Side-chain recognition between a minibinder and a DUF4019 protein

The target is a DUF4019 domain-containing protein from Mesorhizobium: MLRTLLALWLAAFVAVGAGWARTPTDIEKQALSATVEEFKAAFGANDMGHVFGMTSPKILDYIATSSGLTIDQLQTQMQAAWADVQKRVTVESFRMDLAAVRYLEREDGTPYAFLPTETVMSVDKDGHKQRFVAHSQTLALLEGSQWYLVRVDEPKQLTIVRKIYPEFEKVEFPQGTMEALD

The starting binder has 65 residues and three helices: MSKAESLVLLILALLGPDGEAAIQAILAAYNGTGEVELPEDFDEDSDDFVEDYAEAIAESYERPR

Predicted starting complex, target first:
Amino acid sequence: MLRTLLALWLAAFVAVGAGWARTPTDIEKQALSATVEEFKAAFGANDMGHVFGMTSPKILDYIATSSGLTIDQLQTQMQAAWADVQKRVTVESFRMDLAAVRYLEREDGTPYAFLPTETVMSVDKDGHKQRFVAHSQTLALLEGSQWYLVRVDEPKQLTIVRKIYPEFEKVEFPQGTMEALD
Amino acid sequence: MSKAESLVLLILALLGPDGEAAIQAILAAYNGTGEVELPEDFDEDSDDFVEDYAEAIAESYERPR
Repeated sequence: MLRTLLALWLAAFVAVGAGWARTPTDIEKQALSATVEEFKAAFGANDMGHVFGMTSPKILDYIATSSGLTIDQLQTQMQAAWADVQKRVTVESFRMDLAAVRYLEREDGTPYAFLPTETVMSVDKDGHKQRFVAHSQTLALLEGSQWYLVRVDEPKQLTIVRKIYPEFEKVEFPQGTMEALD
Repeated sequence: MSKAESLVLLILALLGPDGEAAIQAILAAYNGTGEVELPEDFDEDSDDFVEDYAEAIAESYERPR
């Protein structure tokens, strides 16, 4: 009797004290894999209209409203800004690691996921290239039937995400890193 | 809207190989840290957070130190 009650208490403490790991459905896994491949293809092709559509609509609405822009104006500004960034930086490789994906559960029971992400970039400074590798986590959010991808390794980005999704205030996000590669 | 404000919006809206990672790489190449200089009165809880952060990035991006 006492051992059975202790086992129930220990199981309850473990369940309460940890974030809910979730077993994804095959449909959810396939949809996330398709979203990751679609993002990689759109980003690699400079299709920023498509990339824009893969960003959380709630985040886009927050940014547009905060900046006094419509969604269409925001998209136009983002395309111009990316074209300017590309004058100085080249993305050499980009990987979101689906084999290391972690699935979790939001308060309403819908899944979300963390994807370990690596980006290798080169910057042209006065005719010399400097290379960098960035390690980060990509947050995947399922809203309706669509996965959306969000970077969450920088404190200022987390401030925005947590304003829109307050439930993430209690979720630990590992800090990203950037290292020079000579 | 300024070019630098558009770059902040790009960072905050992009997923995967972030525009922020690209901007951090540019800053690291030019100033050695990759960090944006924030003013002393910067307030992450302000309703103006996005605009204030955009302005800080603009100053860092256009005036390498």

The site combines helices and strands of the target. The helices present a nonpolar surface that includes Phe52, Leu74, Met78, Trp82 and Ile160, and the strands extend it through Val89, Met121, Phe132 and Met178. Among these lie charged residues, including Asp84, Arg88, Arg151, Glu154 and Lys156.

All structures and effects on binding described here come from computation, not experiment. Each variant is made from, and compared with, the best design so far, called the template.

1. Glutamine 24 to arginine alters a residue in the binder's second helix that rests on target Met178. We would expect this variant to bind about as well as the template. Arginine keeps the Met178 contact and finds no partner for its charge, which may explain the lack of effect. The template is unchanged.

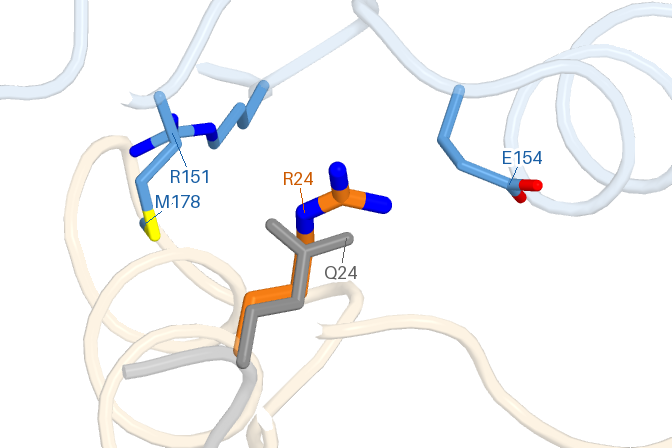
Glutamine 24 to arginine beside target Arg151, Glu154 and Met178, with the old side chain gray, the new one orange and target residues blue. Each close-up shows one of several predicted models, with close polar atoms joined by dashes; some don't hold up in repeat predictions, and the text doesn't count them.

2. Tyrosine 61 to aspartate replaces a third-helix residue that hydrogen-bonds to target Asp84 and lies against Arg88. The mutation pushes predicted binding downward, and tyrosine stays. The variant cannot be placed reliably on the target. Aspartate probably lacks the ring's reach and packing surface, and Asp84 may repel it.

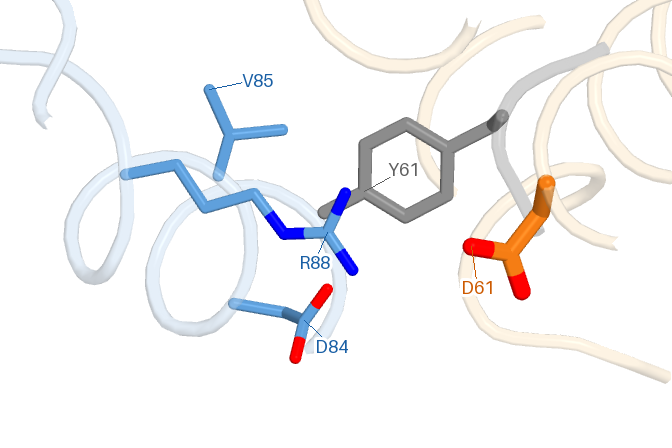
Tyrosine 61 to aspartate, overlaid on the template's pose, with target Asp84, Val85 and Arg88.

3. Glutamate 20 to glycine removes a second-helix side chain that hydrogen-bonds to target Gln157 and sits close to Glu154. With this mutation, the target is predicted to be held far more tightly, and the variant becomes the template. Glycine only grazes target Arg151, but binder Gln24 now hydrogen-bonds to that arginine, while binder Pro17 and Asp18 add packing. Relief of the repulsion between the glutamates, and perhaps of crowding, seems to outweigh the lost hydrogen bond.

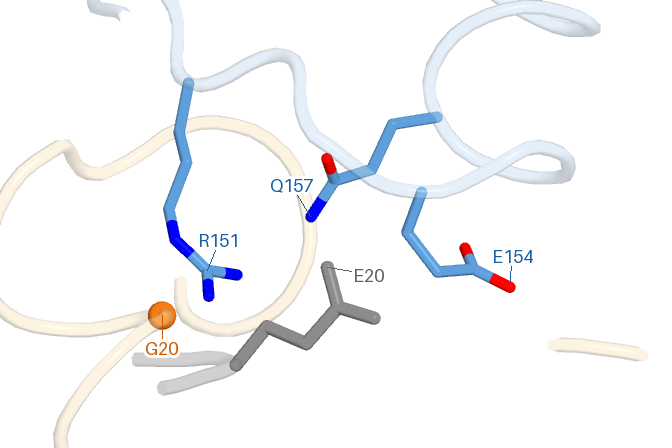
Glutamate 20 to glycine, with target Arg151, Glu154 and Gln157.

4. Isoleucine 11 to leucine reshapes a first-helix residue that, in the current template, nestles among target Phe52, Leu60, Ile63 and Leu74. The variant roughly keeps its predicted affinity and is not carried forward. Leucine gives up Phe52 and reaches target Met78, apparently an even exchange of nonpolar surface.

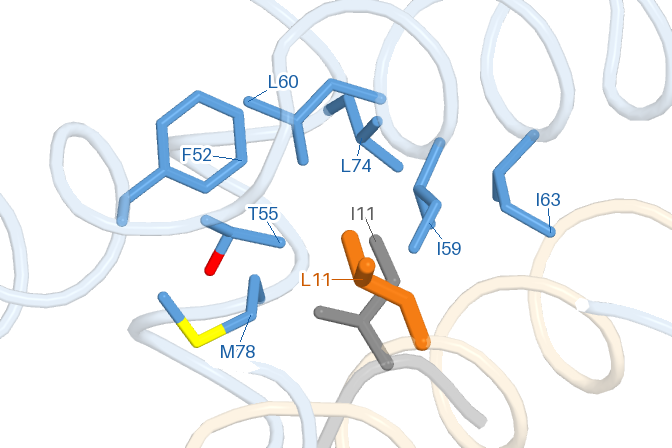
Isoleucine 11 to leucine, with target Phe52, Leu60, Ile63, Leu74 and Met78.

5. Isoleucine 26 to glutamate comes with tyrosine 53 to lysine. The isoleucine lies against target Arg88, Val89 and Val123, while the tyrosine hydrogen-bonds to Glu154 and leans on Lys156. Given both mutations, the variant is expected to fall far short of the template and is dropped. Its binding pose is uncertain. A charge among the valines could be costly, as could lysine beside Lys156, but the effects cannot be separated.

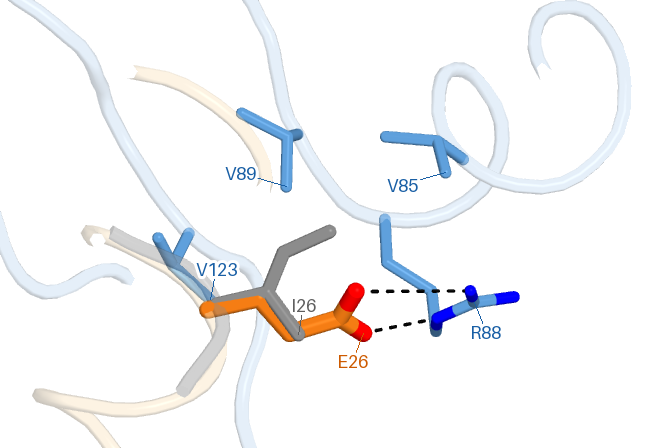
Isoleucine 26 to glutamate, with target Val85, Arg88, Val89 and Val123.

6. Phenylalanine 49 to leucine replaces a third-helix ring that spans target Lys156, Thr159, Ile160 and Lys163. We would expect weaker binding than the template's, so phenylalanine stays. Leucine retains only Ile160 and Lys163, and binder Phe42 and Glu44 in the nearby loop also lose contacts. The broader ring probably covers this target helix more fully.

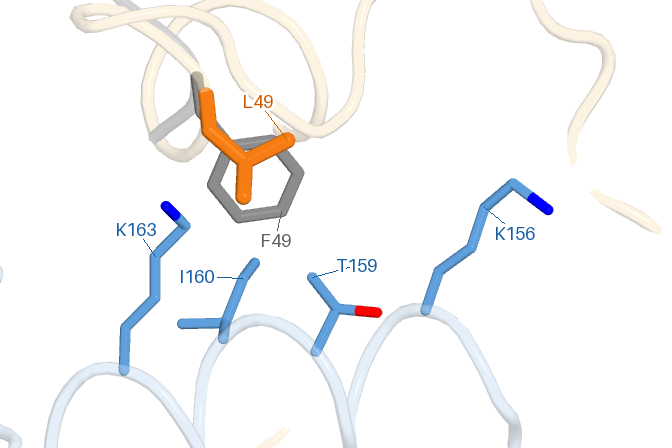
Phenylalanine 49 to leucine, with target Lys156, Thr159, Ile160 and Lys163.

7. Tyrosine 61 to glutamine changes a residue that now hydrogen-bonds to target Asp84 and has both packing and backbone-mediated hydrogen bonds with Val85 and Arg88. The mutation drives computed binding sharply downward and is not kept. No dependable pose emerges. Since neutral glutamine and charged aspartate both fare poorly, loss of the phenolic ring is the likely common cause.

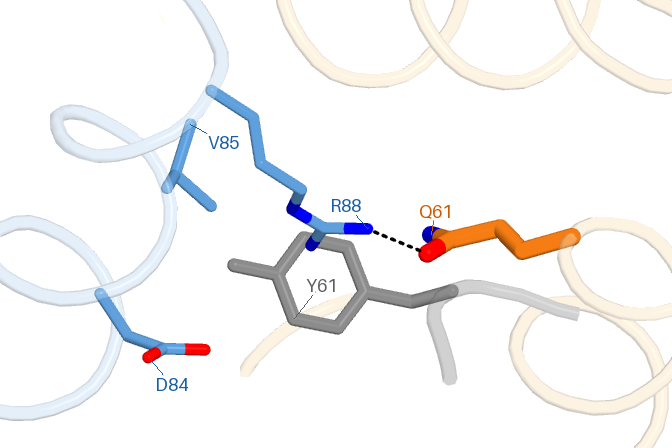
Tyrosine 61 to glutamine, with target Asp84, Val85 and Arg88.

8. Alanine 13 to serine is paired with proline 64 to alanine. The backbone of residue 13 hydrogen-bonds to target Gln157, and the proline has no lasting target contact. With both adopted, the target is predicted to be held more tightly, making this the template. Serine preserves the backbone bond, Ala64 brushes target Arg88, and the first helix gains packing on target Ile63, Met78 and Ala81. A small repositioning or a more regular end to the third helix may help, though neither mutation can be credited alone.

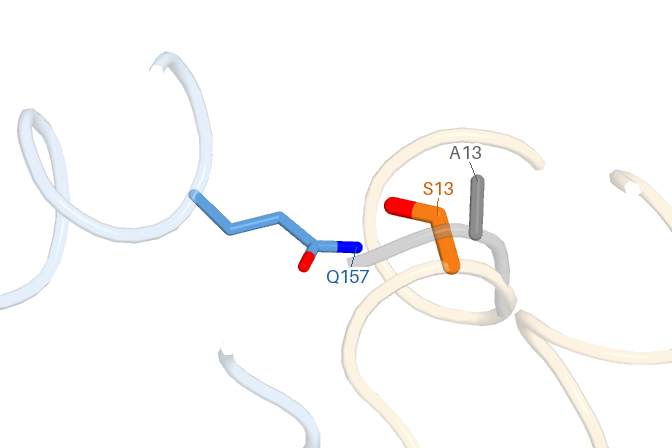
Alanine 13 to serine, with target Gln157.

9. Alanine 29 to asparagine accompanies tyrosine 53 to glutamine. The alanine meets target Val123 and Phe132, with a backbone hydrogen bond to Lys125; the tyrosine engages Glu154, Lys156 and Ile160. The variant suffers a large loss of predicted affinity and is set aside. Its contacts cannot be assigned with confidence. Asparagine may be too large and polar for the alanine's niche, the tyrosine ring may be missed, or both.

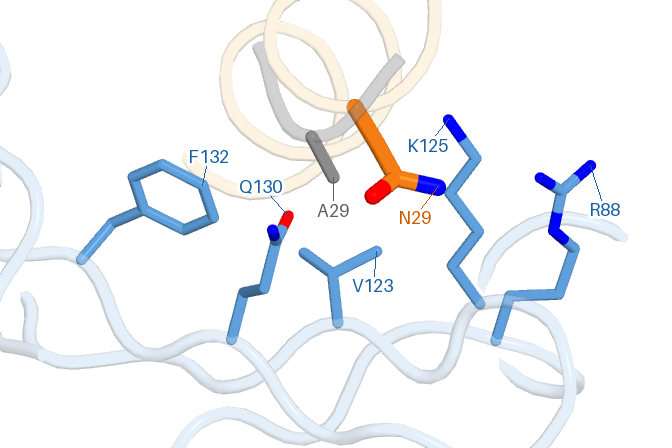
Alanine 29 to asparagine, with target Val123, Lys125 and Phe132.

10. Leucine 15 to methionine alters the loop after the first helix, where leucine touches target Val51, Phe52, Thr55 and Met78. The variant is expected to surpass the template in binding, and replaces it. Methionine touches the same residues, so these contacts do not explain the gain. Its flexible, unbranched chain may simply fit them better.

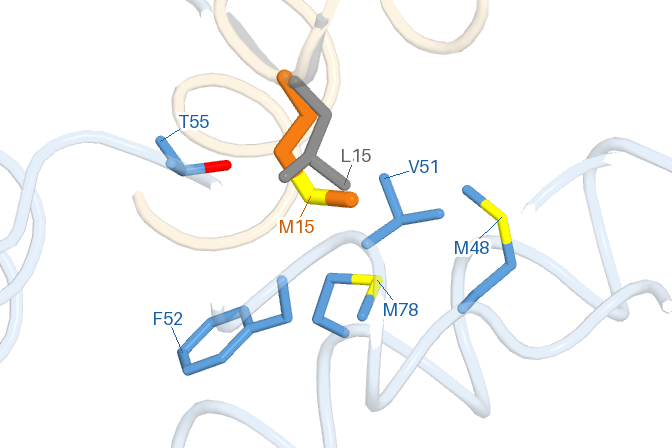
Leucine 15 to methionine, with target Met48, Val51, Phe52, Thr55 and Met78.

11. Valine 8 to isoleucine enlarges a first-helix residue lying against target Gln77 and Met78. We would expect binding to be weaker than the template's, and valine is retained. Isoleucine keeps those partners and adds target Leu74, which leaves the decline unexplained. The extra bulk may crowd an already close fit.

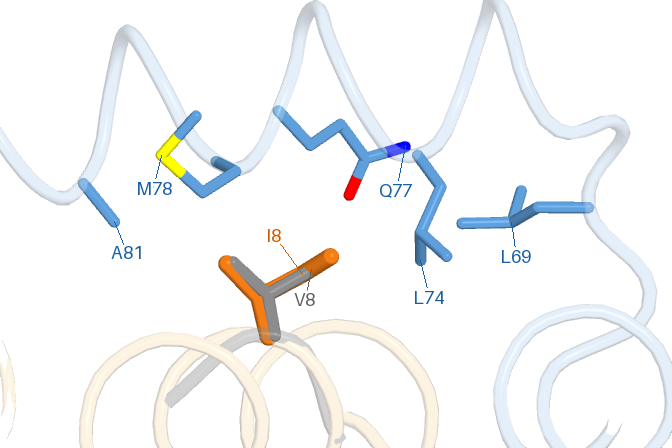
Valine 8 to isoleucine, with target Leu74, Gln77 and Met78.

12. Isoleucine 23 to tyrosine is combined with tyrosine 53 to isoleucine. Ile23 only skims target Val85, while Tyr53 hydrogen-bonds to Glu154 and rests on Lys156 and Ile160. Together the mutations push predicted binding far downward, and neither is kept. The model offers no trustworthy pose. Losing the Tyr53 interactions is a plausible cause, but so is crowding by the new ring at position 23.

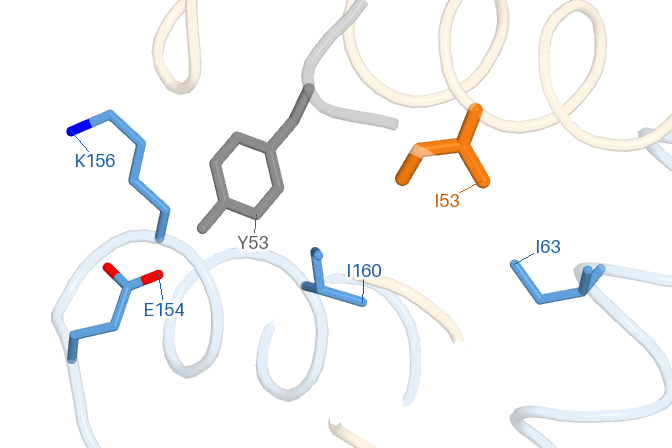
Tyrosine 53 to isoleucine, overlaid on the template's pose, with target Ile63, Glu154, Lys156 and Ile160.

13. Isoleucine 11 to leucine returns alongside alanine 28 to leucine. The isoleucine sits among target Phe52, Leu60, Ile63 and Leu74, and the alanine touches Phe132. With this pair, the target is predicted to be held more tightly, and both enter the template. Leu11 trades Ile63 for Met78, while Leu28 bridges target Phe132 and Met178. The added reach at position 28 is the likelier cause, since Leu11 alone changes little, although that comparison uses an earlier template.

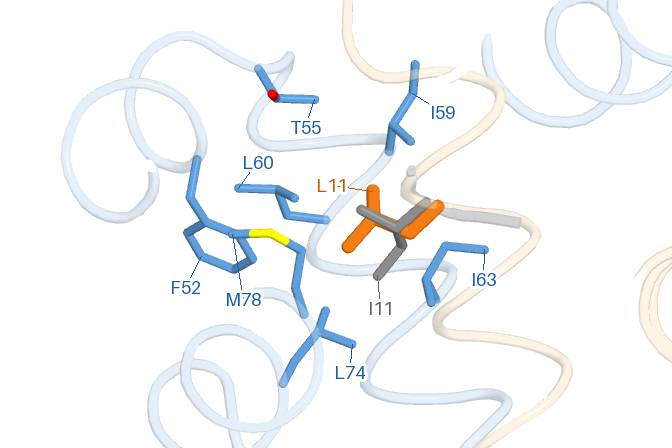
Isoleucine 11 to leucine, with target Phe52, Leu60, Ile63, Leu74 and Met78.

14. Glutamate 44 to leucine replaces a loop residue that forms a salt bridge with target Lys156. The variant approximately keeps its computed affinity, and the template stands. Leucine loses the bridge and hardly reaches the lysine. The ion pair seems to contribute little, as is common when water competes for both charges.

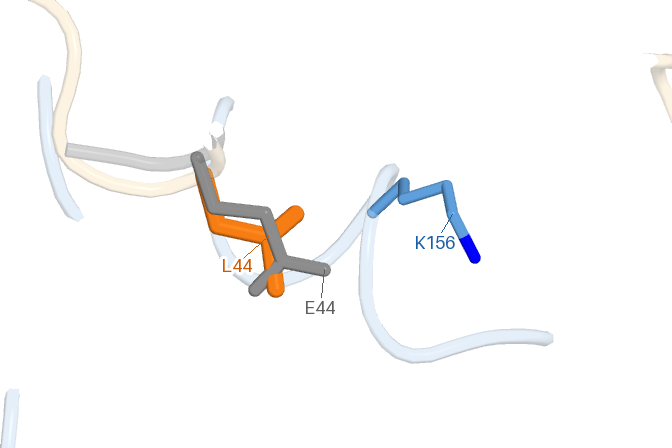
Glutamate 44 to leucine, with target Lys156.

15. Leucine 7 to isoleucine comes with aspartate 18 to leucine. Leu7 lies on target Ser66 and Ser67; Asp18 hydrogen-bonds to Thr119 amid Phe43, Val91 and Phe94. The variant is expected to bind far less well than the template and is discarded. Ile7 loses Ser66, while Leu18 adds target Phe39 but forfeits the hydrogen bond. That bond may matter more than extra packing, or the β-branched isoleucine may suit the first helix poorly.

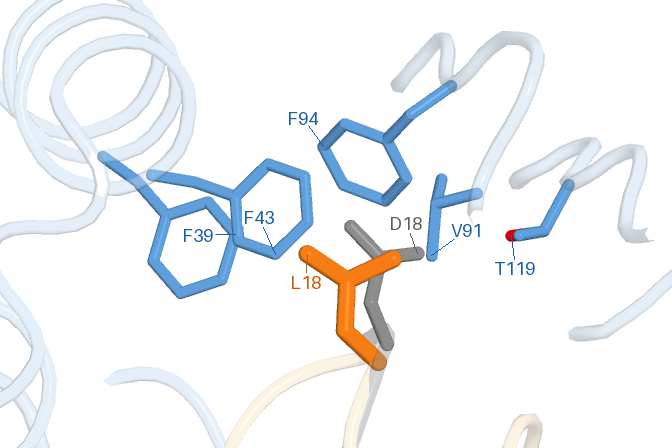
Aspartate 18 to leucine, with target Phe39, Phe43, Val91, Phe94 and Thr119.

16. Lysine 3 to isoleucine is joined by leucine 12 to glutamate. The lysine hydrogen-bonds to the backbone of target Ser66, and the leucine covers Met78, Ala81 and Trp82. We would expect much weaker binding than the template's, so neither is adopted. Ile3 makes no persistent contact, and Glu12 retains only Trp82. A carboxylate on this nonpolar patch is a likely penalty, though the lost lysine bond may contribute.

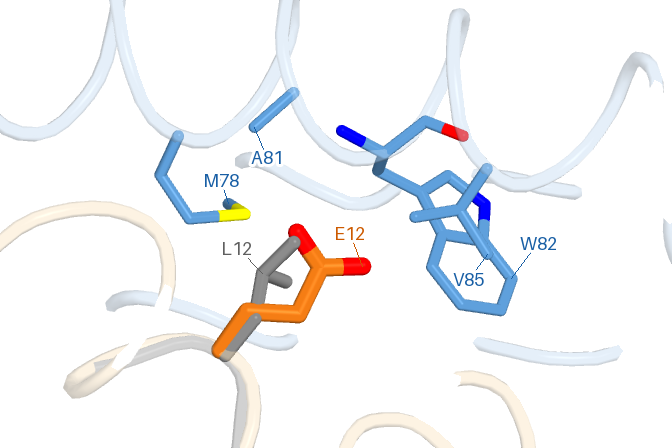
Leucine 12 to glutamate, with target Met78, Ala81, Trp82 and Val85.

17. Leucine 14 to methionine alters the end of the first helix, where leucine touches target Gln157 and shares a backbone-to-backbone hydrogen bond with Arg151. The mutation leaves predicted binding about where it is, and leucine stays. Methionine preserves those interactions and adds target Ile160. The tolerance may reflect a contact that depends mainly on the backbone.

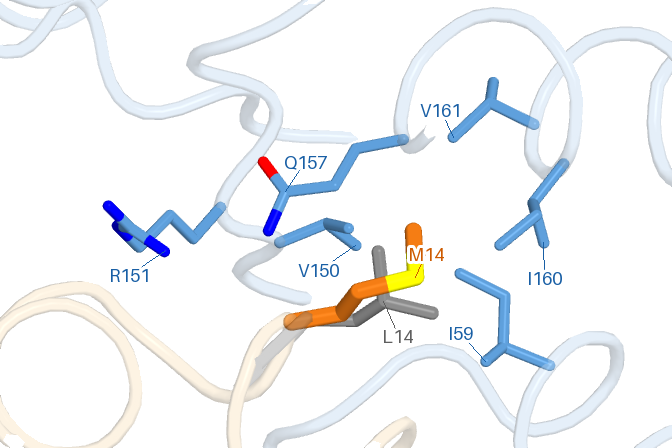
Leucine 14 to methionine, with target Arg151, Gln157 and Ile160.

The best design overall is variant 13, predicted to bind far more strongly than the start. It carries the new residues Leu11, Ser13, Met15, Gly20, Leu28 and Ala64.

Its sequence is: MSKAESLVLLLLSLMGPDGGAAIQAILLAYNGTGEVELPEDFDEDSDDFVEDYAEAIAESYERAR

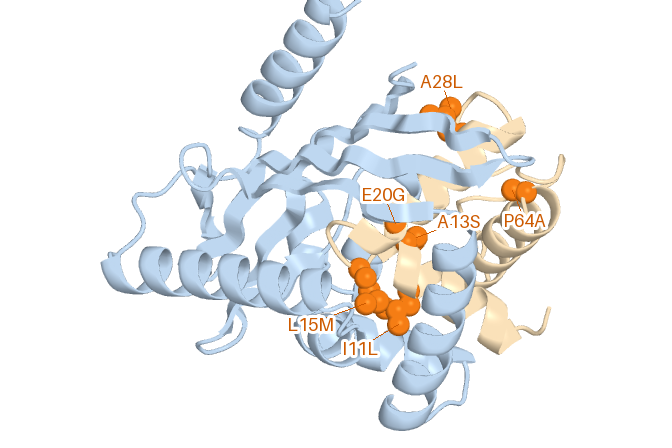
The final complex, with the target pale blue, the binder pale orange and side chains that differ from the start as orange spheres.

The predictions favor a binder with well-fitted nonpolar side chains. Against the target's helices, these are binder Val8, leucine or isoleucine at 11, Leu12 and Met15. Against its strands, the favored design places small alanines at 21, 25 and 29 beside the larger Ile26 and Leu28. In the binder's third helix, aromatic rings are preferred at Phe49 and Tyr61, and probably at Tyr53, which is never mutated alone.

The favored polar contacts run from binder Asp18 to target Thr119, from binder Tyr61 to target Asp84, and from binder Gln24 and the backbone at 14 and 20 to target Arg151. At position 20, glycine is strongly preferred to a glutamate facing target Glu154, whereas the salt bridge from binder Glu44 appears dispensable.

The predictions argue against removing the rings at 49 and 61 or enlarging Val8 to isoleucine. On the less certain evidence of paired mutations, they also disfavor acidic residues at binder positions 12 and 26, a larger polar residue at 29, and a nonpolar replacement for Asp18.